Researcher: A tryptophan set in a helix marks this site on a YdhG-like domain-containing protein from Winkia. The binder is a nanobody.

The target sequence is: MADISIFKDFIASVSEGEARDSYAGLLEWVATKFPELEPVIKWNKPMFLLDGTFIFGLYAATKHMSVAVEKNIFEQFLPKIEQAGYTHGKKLFRIRYDQETNYDLLEEILRAQIEDKRGLDRFWK

The starting nanobody is: QLQLVESGGGLVQAGGSMRLSCAASRNIYYYSMGWHRQAPGKQRELVAKIYVNSIEYADSVKGRFTISRDNTKNTVYLQMNSLKVEDTAVYYCAATASSFGPPYWGQGTQVTVSS

Here is the predicted structure of the unmutated complex.
Amino acid sequence: MADISIFKDFIASVSEGEARDSYAGLLEWVATKFPELEPVIKWNKPMFLLDGTFIFGLYAATKHMSVAVEKNIFEQFLPKIEQAGYTHGKKLFRIRYDQETNYDLLEEILRAQIEDKRGLDRFWK
Amino acid sequence: QLQLVESGGGLVQAGGSMRLSCAASRNIYYYSMGWHRQAPGKQRELVAKIYVNSIEYADSVKGRFTISRDNTKNTVYLQMNSLKVEDTAVYYCAATASSFGPPYWGQGTQVTVSS
């Protein structure tokens, strides 16, 4: 598994067991599946960057984790996000720790973010 | 909680083949899944591990054993060919969600290779 020790304190803040498994497992999966992404902490939040541009954020709450991407990609995937059974706000969606994590959807979203940001030099789009 | 149940063990003659199965109680697609074994009087050792598309084997089983998984069945397999008496052990399925938590273990299945 990839090294995400930069996120250790965020991971430790999540309850041991199912919640920590889901949160830490998804962070490690992103780092392993997409080794071109740099794990960073920005504004006290775990994030993954492509060449300094924002790709993916994963923010822990007590009962869920929030997935953050750019608004254009969020809107593109909103029908699939809803079909997967995830609640959402304007540009974040929520995966409860007791819900099944849809890794196929997350992979599609991550690949779309990477392709949309390739060659850009601003953090936000 | 994730639960793991091994099956397929038993008695086999040296040179034979056997397939072990590990059924998981939920989706294991992004878990690190592995097989370990413990021979009498020895420490438990890694046999094979699969994570994402990465596979590792112990040197003693390379070319003879194959780990695979079927994500639609939440099942991991260990195909064991050209079995030797020294492969006799209890075989355990293990699953790890992250490096920040302990592995989950099955109950184990006995494999006995007779000469």

Numbering runs sequentially along each chain, without an antibody scheme. How do the two meet?

Modeller: All structures and outcomes here are computed predictions, with no binding measurements behind them. That tryptophan, target Trp29, lies against Tyr30 in the nanobody's first binding loop, CDR1. CDR2 meets target Met1 and Thr32, while CDR3 reaches target Asp21, Glu28 and a patch around Ile4. Each candidate mutates the working design, meaning the best nanobody so far.

Researcher: Take tyrosine in place of Ala97, which rests against target Asp21 from CDR3. I need predicted binding at least as good as the working design's. Does it clear that bar?

Modeller: Yes, it roughly matches it, though alanine stays. The ring contacts target Asp21, Ser22, Gly25 and Tyr103, hydrogen bonding to the last. Losses elsewhere, including binder Arg26's salt bridge to target Glu18, may cancel the gain.

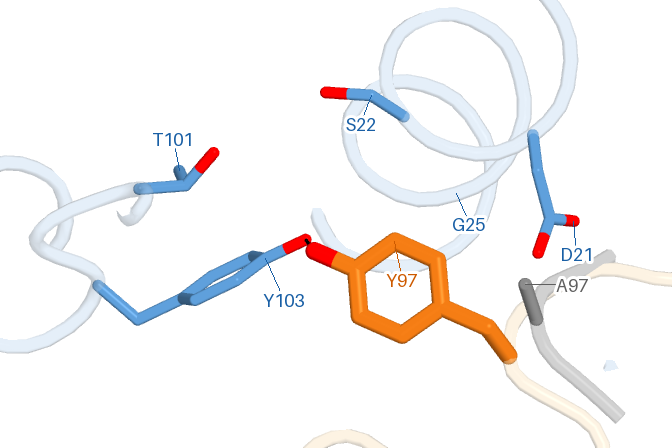
Tyrosine (orange) in place of Ala97 (gray), with target Asp21, Ser22, Gly25 and Tyr103 in blue. Dashes in these pictures mark polar contacts in a single prediction; the description keeps to bonds found in a majority of the models.

Researcher: CDR3's Ser99 hydrogen bonds to target Glu28 through backbone and side chain. With tyrosine in place of Ser99, predicted binding is about equal: true or false?

Modeller: False; it is far worse. No reliable pose emerges. A bulky ring probably cannot reproduce serine's close bonding to the carboxylate.

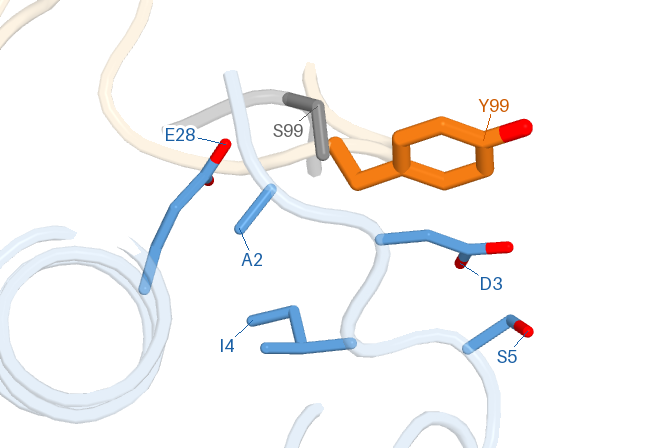
Tyrosine in place of Ser99, with target Ile4, Ser5 and Glu28.

Researcher: Does asparagine in place of Ala97, against target Asp21, retain less predicted affinity?

Modeller: Yes, far less, and the nanobody's placement becomes uncertain. Since tyrosine is tolerated, size alone is an unlikely cause. Burying a polar amide without suitable partners may be the cost.

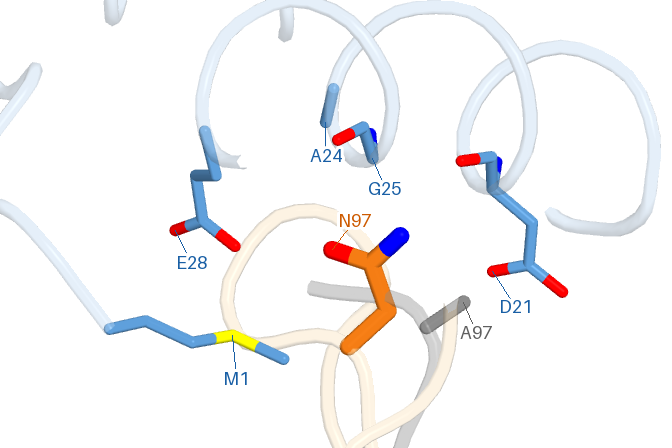
Asparagine in place of Ala97, laid onto the earlier pose, with target Asp21, Ala24 and Gly25.

Researcher: Ser32 in CDR1 only grazes target Met1. Can isoleucine in place of Ser32 be regarded as beneficial?

Modeller: No, it is predicted to be inconsequential, so serine stays. Isoleucine settles against target Met1, but binder Tyr30 loses target Trp29, perhaps an even trade.

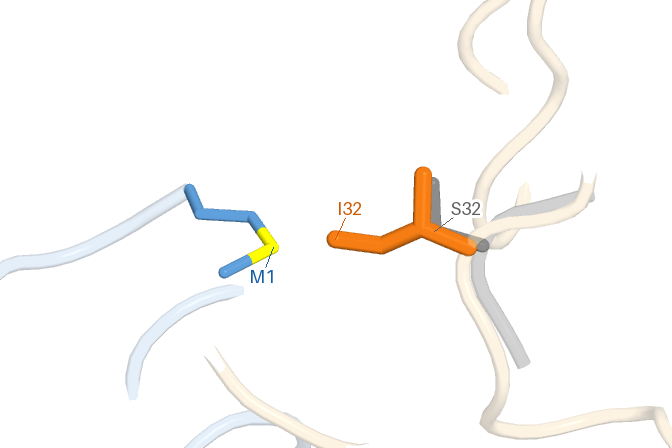
Isoleucine in place of Ser32, with target Met1.

Researcher: Val52 in CDR2 leans on target Thr32. Does leucine in place of Val52 at least match the working design?

Modeller: Yes, it is predicted to surpass it, and becomes the working design. Leucine keeps target Thr32 and adds Trp29. Its extra carbon plausibly brings a nonpolar surface within reach of the indole ring.

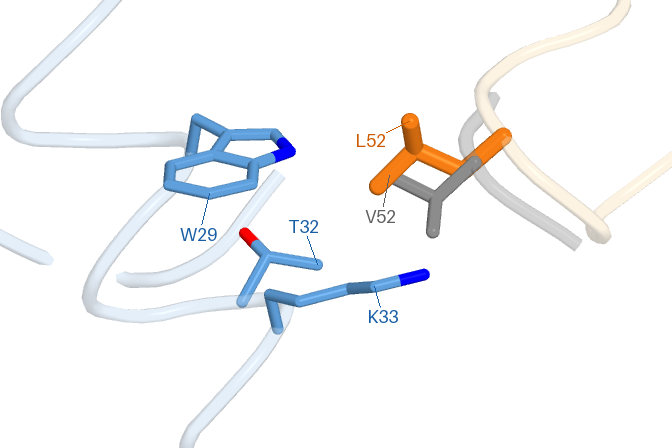
Leucine in place of Val52, with target Trp29, Thr32 and Lys33.

Researcher: Suppose I claim that arginine in place of Leu52, on target Trp29 and Thr32, leaves predicted binding about equal.

Modeller: False; it is worse. The pose shifts, with arginine meeting target Tyr103 and forming a salt bridge to Asp104. Binder Tyr51 loses target Met1 and Thr32, so the new charge pair seems not to repay the lost packing.

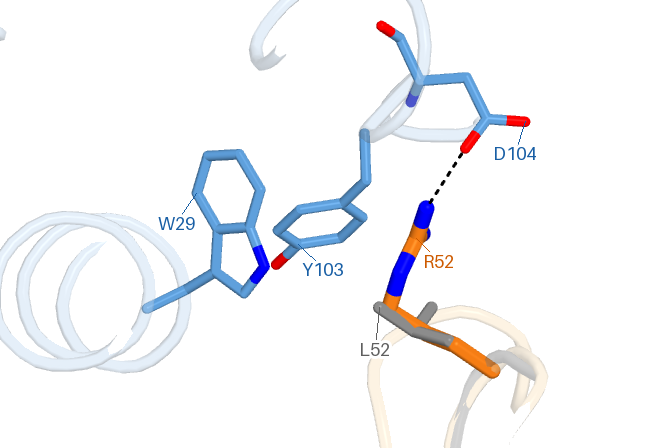
Arginine in place of Leu52, with the old binder laid onto the new pose beside target Trp29, Tyr103 and Asp104.

Researcher: Tyr51 in CDR2 lies against target Met1 and Thr32. Does phenylalanine in place of Tyr51 retain less modelled affinity?

Modeller: Yes, much less, with no dependable pose. Only the hydroxyl is removed, which suggests that it makes an important polar interaction.

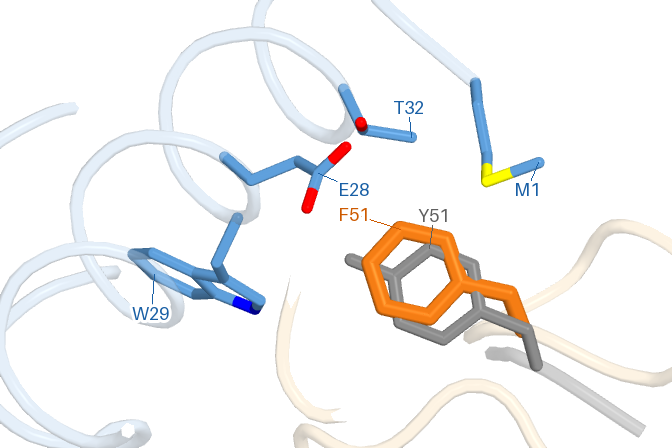
Phenylalanine in place of Tyr51, with target Met1, Glu28, Trp29 and Thr32.

Researcher: Is aspartate in place of Tyr51 beneficial at that same contact with target Met1 and Thr32?

Modeller: No, it is predicted to be highly detrimental, and the complex is poorly defined. Aspartate removes the ring and may also put negative charge near target Glu28.

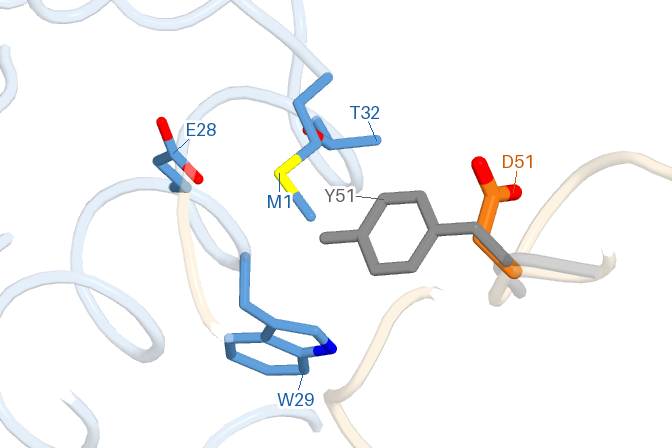
Aspartate in place of Tyr51, with target Met1, Glu28, Trp29 and Thr32.

Researcher: Does tryptophan in place of Tyr51, again at target Met1 and Thr32, meet the working design's standard?

Modeller: No, the prediction falls far short and offers no trustworthy pose. Being aromatic is apparently insufficient, as indole is larger and places its hydrogen bond donor differently.

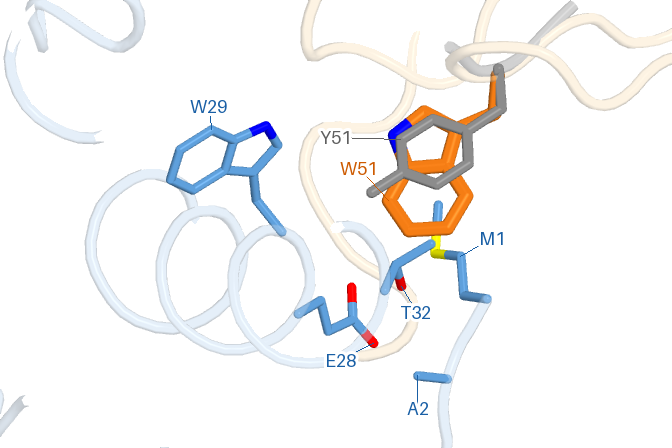
Tryptophan in place of Tyr51, with target Met1, Ala2, Glu28, Trp29 and Thr32.

Researcher: True or false: lysine in place of Leu52, which touches target Trp29 and Thr32, gives about the same predicted binding?

Modeller: False; it is far worse, and the nanobody cannot be placed with confidence. Together with arginine, this suggests that the position prefers a nonpolar side chain to a long, positive one.

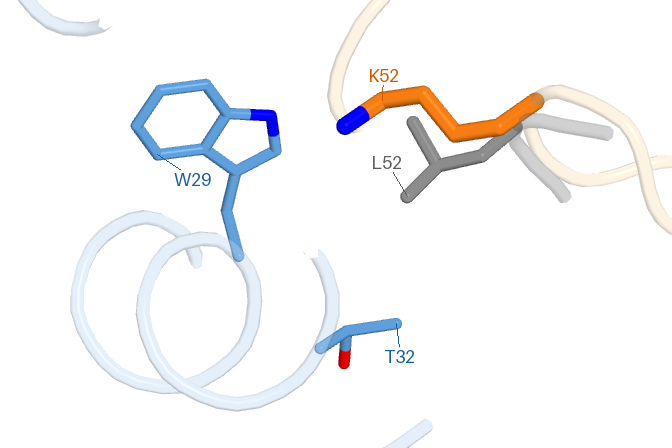
Lysine in place of Leu52, laid onto the earlier pose, with target Trp29 and Thr32.

Researcher: In the working design, CDR1's Tyr29 just brushes target Lys33. Does isoleucine in place of Tyr29 retain less predicted affinity?

Modeller: No, about the same, and tyrosine stays. Isoleucine makes no consistent contact, but there seems little to lose in this arrangement.

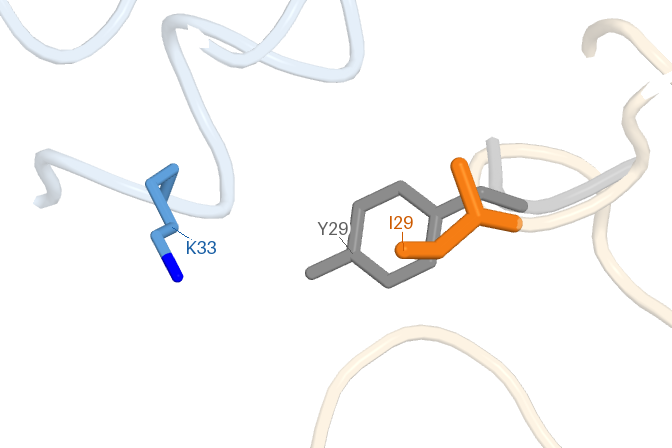
Isoleucine in place of Tyr29, with target Lys33.

Researcher: Can lysine in place of Tyr51, the ring against target Met1 and Thr32, be counted as beneficial?

Modeller: No, it is modelled as detrimental. Lysine forms a salt bridge with target Glu28, which probably compensates only partly for the ring's lost packing.

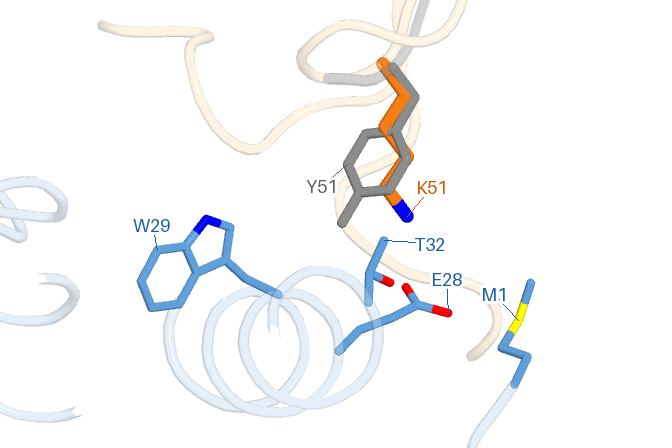
Lysine in place of Tyr51, with target Met1, Glu28, Trp29 and Thr32.

Researcher: Phe100 in CDR3 nestles against target Ile4, Lys8 and Ile11. Does alanine in place of Phe100 clear the bar?

Modeller: No, it is predicted to fall far below, with no convincing pose. A methyl group presumably cannot cover the largely hydrophobic patch that the ring buries.

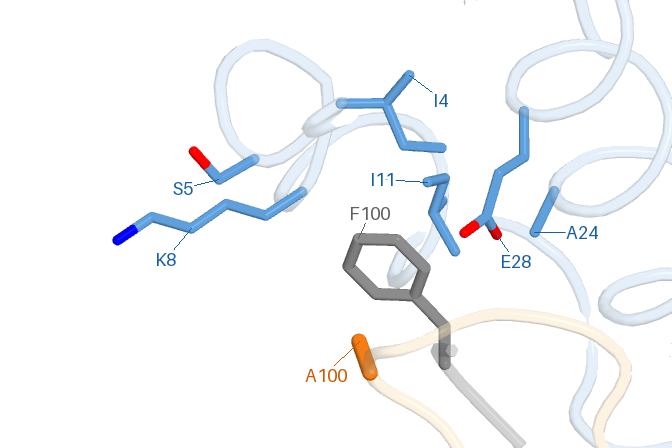
Alanine in place of Phe100, with target Ile4, Ser5, Lys8 and Ile11.

Researcher: My claim is that leucine in place of Tyr51, beside target Met1 and Thr32, leaves computed binding about level. True?

Modeller: False; it is far worse. Leucine finds no lasting contact, and binder Leu52 loses target Thr32 too. Tyrosine may therefore help seat its neighbour.

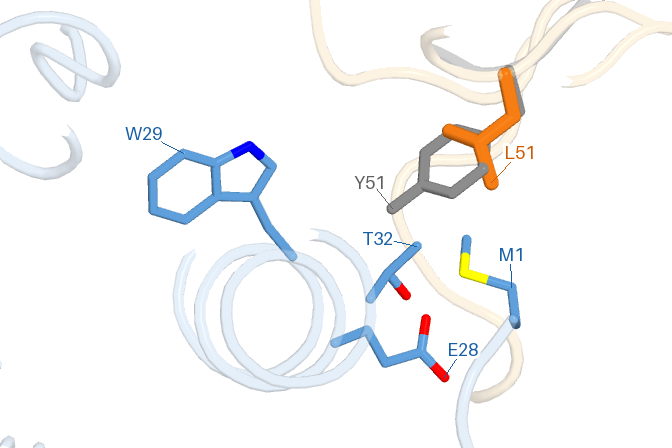
Leucine in place of Tyr51, with target Met1, Glu28, Trp29 and Thr32.

Researcher: CDR3's Tyr104 touches and hydrogen bonds to target Asp21. Is less affinity expected with isoleucine in place of Tyr104?

Modeller: No, about the same is expected, so tyrosine stays. Isoleucine has no persistent contact, but binder Ser98 gains a hydrogen bond to target Asp21, possibly replacing the lost one.

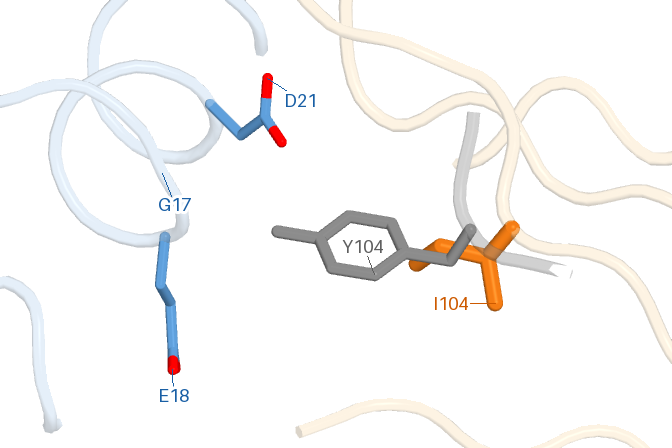
Isoleucine in place of Tyr104, with target Gly17, Glu18 and Asp21.

Researcher: Tyr30 in CDR1 now rests on target Tyr103. Is isoleucine in place of Tyr30 beneficial?

Modeller: Yes, the predicted benefit is large, and this becomes the working design. Isoleucine keeps target Tyr103 and adds Asp21 and Gly25. Binder Arg26 gains a salt bridge to target Asp21, binder Tyr31 meets that same aspartate, and binder Ser32 meets target Met1. Binder Asn27 and Ser98 lose target Glu100 and Ala24, respectively. Glycine leaves a hollow on a helix surface, and a compact branched side chain may fit there, letting the whole loop settle closer.

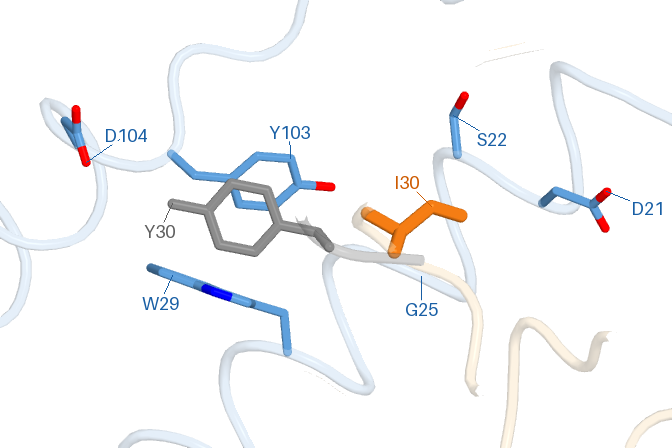
Isoleucine in place of Tyr30, with target Asp21, Gly25, Trp29 and Tyr103.

Researcher: Gly101 in CDR3 has no regular partner on the target. Does leucine in place of Gly101 at least equal the working design?

Modeller: Yes, it is predicted to surpass it, and is carried forward. Leucine only skims target Ile11, Arg20, Asp21 and Ala24, while binder Ser98 gains a hydrogen bond to target Glu28. Such light touches hardly explain the gain; replacing flexible glycine may steady the loop.

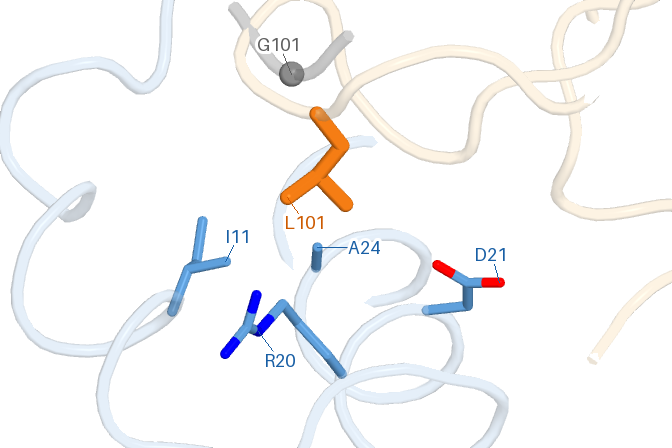
Leucine in place of Gly101, with target Ile11, Arg20, Asp21 and Ala24.

Researcher: True or false: histidine in place of Ala97, still against target Asp21, gives about equal predicted binding?

Modeller: False; it is worse. Histidine keeps that contact and adds a hydrogen bond there, but binder Ser98 loses its bond to target Glu28. Accommodating the polar ring may disturb the neighbouring residue.

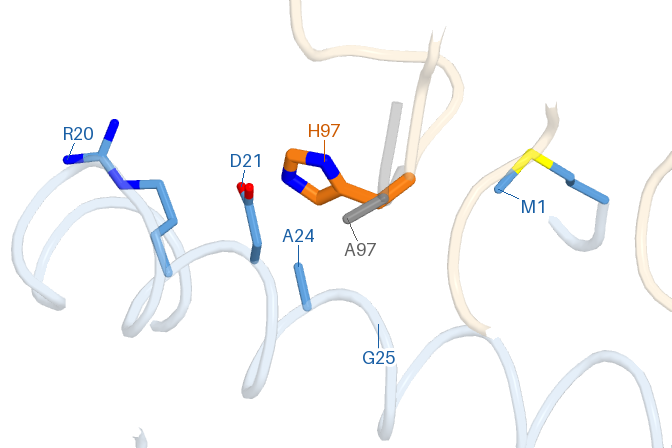
Histidine in place of Ala97, with target Arg20, Asp21, Ala24 and Gly25.

Researcher: Binder Tyr29 now lies against target Trp29 and Tyr103, hydrogen bonding to the tryptophan. Does asparagine in place of Tyr29 retain less predicted affinity?

Modeller: Yes, it retains less. Asparagine scarcely reaches target Tyr103, binder Ile30 loses target Gly25, and binder Leu52 loses a contact with target Lys33. The tyrosine, replaceable when it had little contact, seems to matter once its ring is engaged, although the two replacements also differ chemically.

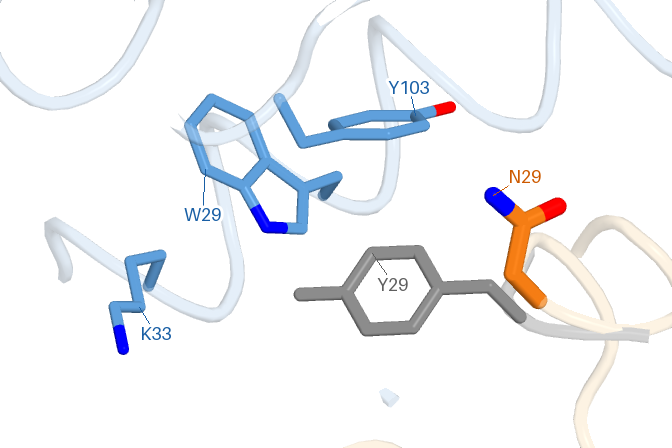
Asparagine in place of Tyr29, with target Trp29, Lys33 and Tyr103.

Researcher: Which design ranks highest overall?

Modeller: The one with leucine in place of Val52, isoleucine in place of Tyr30 and leucine in place of Gly101. It is predicted to bind far better than the start, with a confidently modelled interface.

Its sequence is: QLQLVESGGGLVQAGGSMRLSCAASRNIYIYSMGWHRQAPGKQRELVAKIYLNSIEYADSVKGRFTISRDNTKNTVYLQMNSLKVEDTAVYYCAATASSFLPPYWGQGTQVTVSS

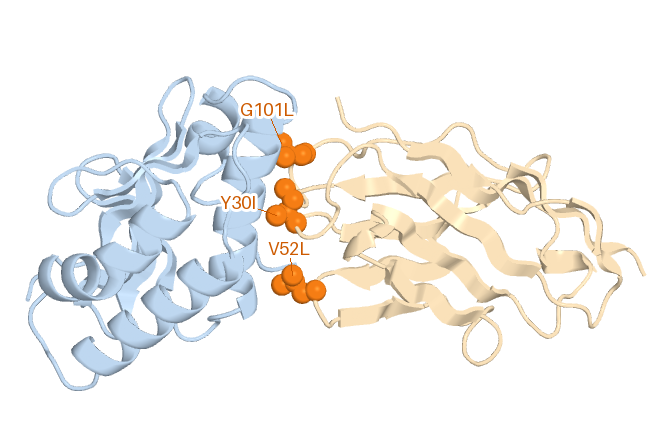
The whole final complex, with the target pale blue, the binder pale orange and side chains that differ from the start as orange spheres.

Researcher: What does this target want from a binder?

Modeller: The predictions favor branched, nonpolar side chains along its helical surface: binder Ile30 over target Gly25, binder Leu52 against target Trp29 and Thr32, and binder Leu101, whose effect may be indirect.

They also favor keeping particular rings. Binder Tyr51 contacts target Met1, Glu28 and Thr32 and hydrogen bonds to the backbone of Trp29 in the final model, which may explain why every replacement fares worse. Binder Phe100 covers target Ile4 and Ser5, and binder Tyr29 engages target Trp29 and Tyr103.

Polar partners serve the acidic residues, with binder Arg26, Tyr31 and the replaceable Tyr104 at target Asp21, and binder Ser98 at target Glu28. On the binder, the predictions argue against tyrosine in place of the small Ser99, positive charge at 52, asparagine or histidine at 97, and alanine at 100. They favor a new hydrogen bond or salt bridge most when the surrounding contacts survive.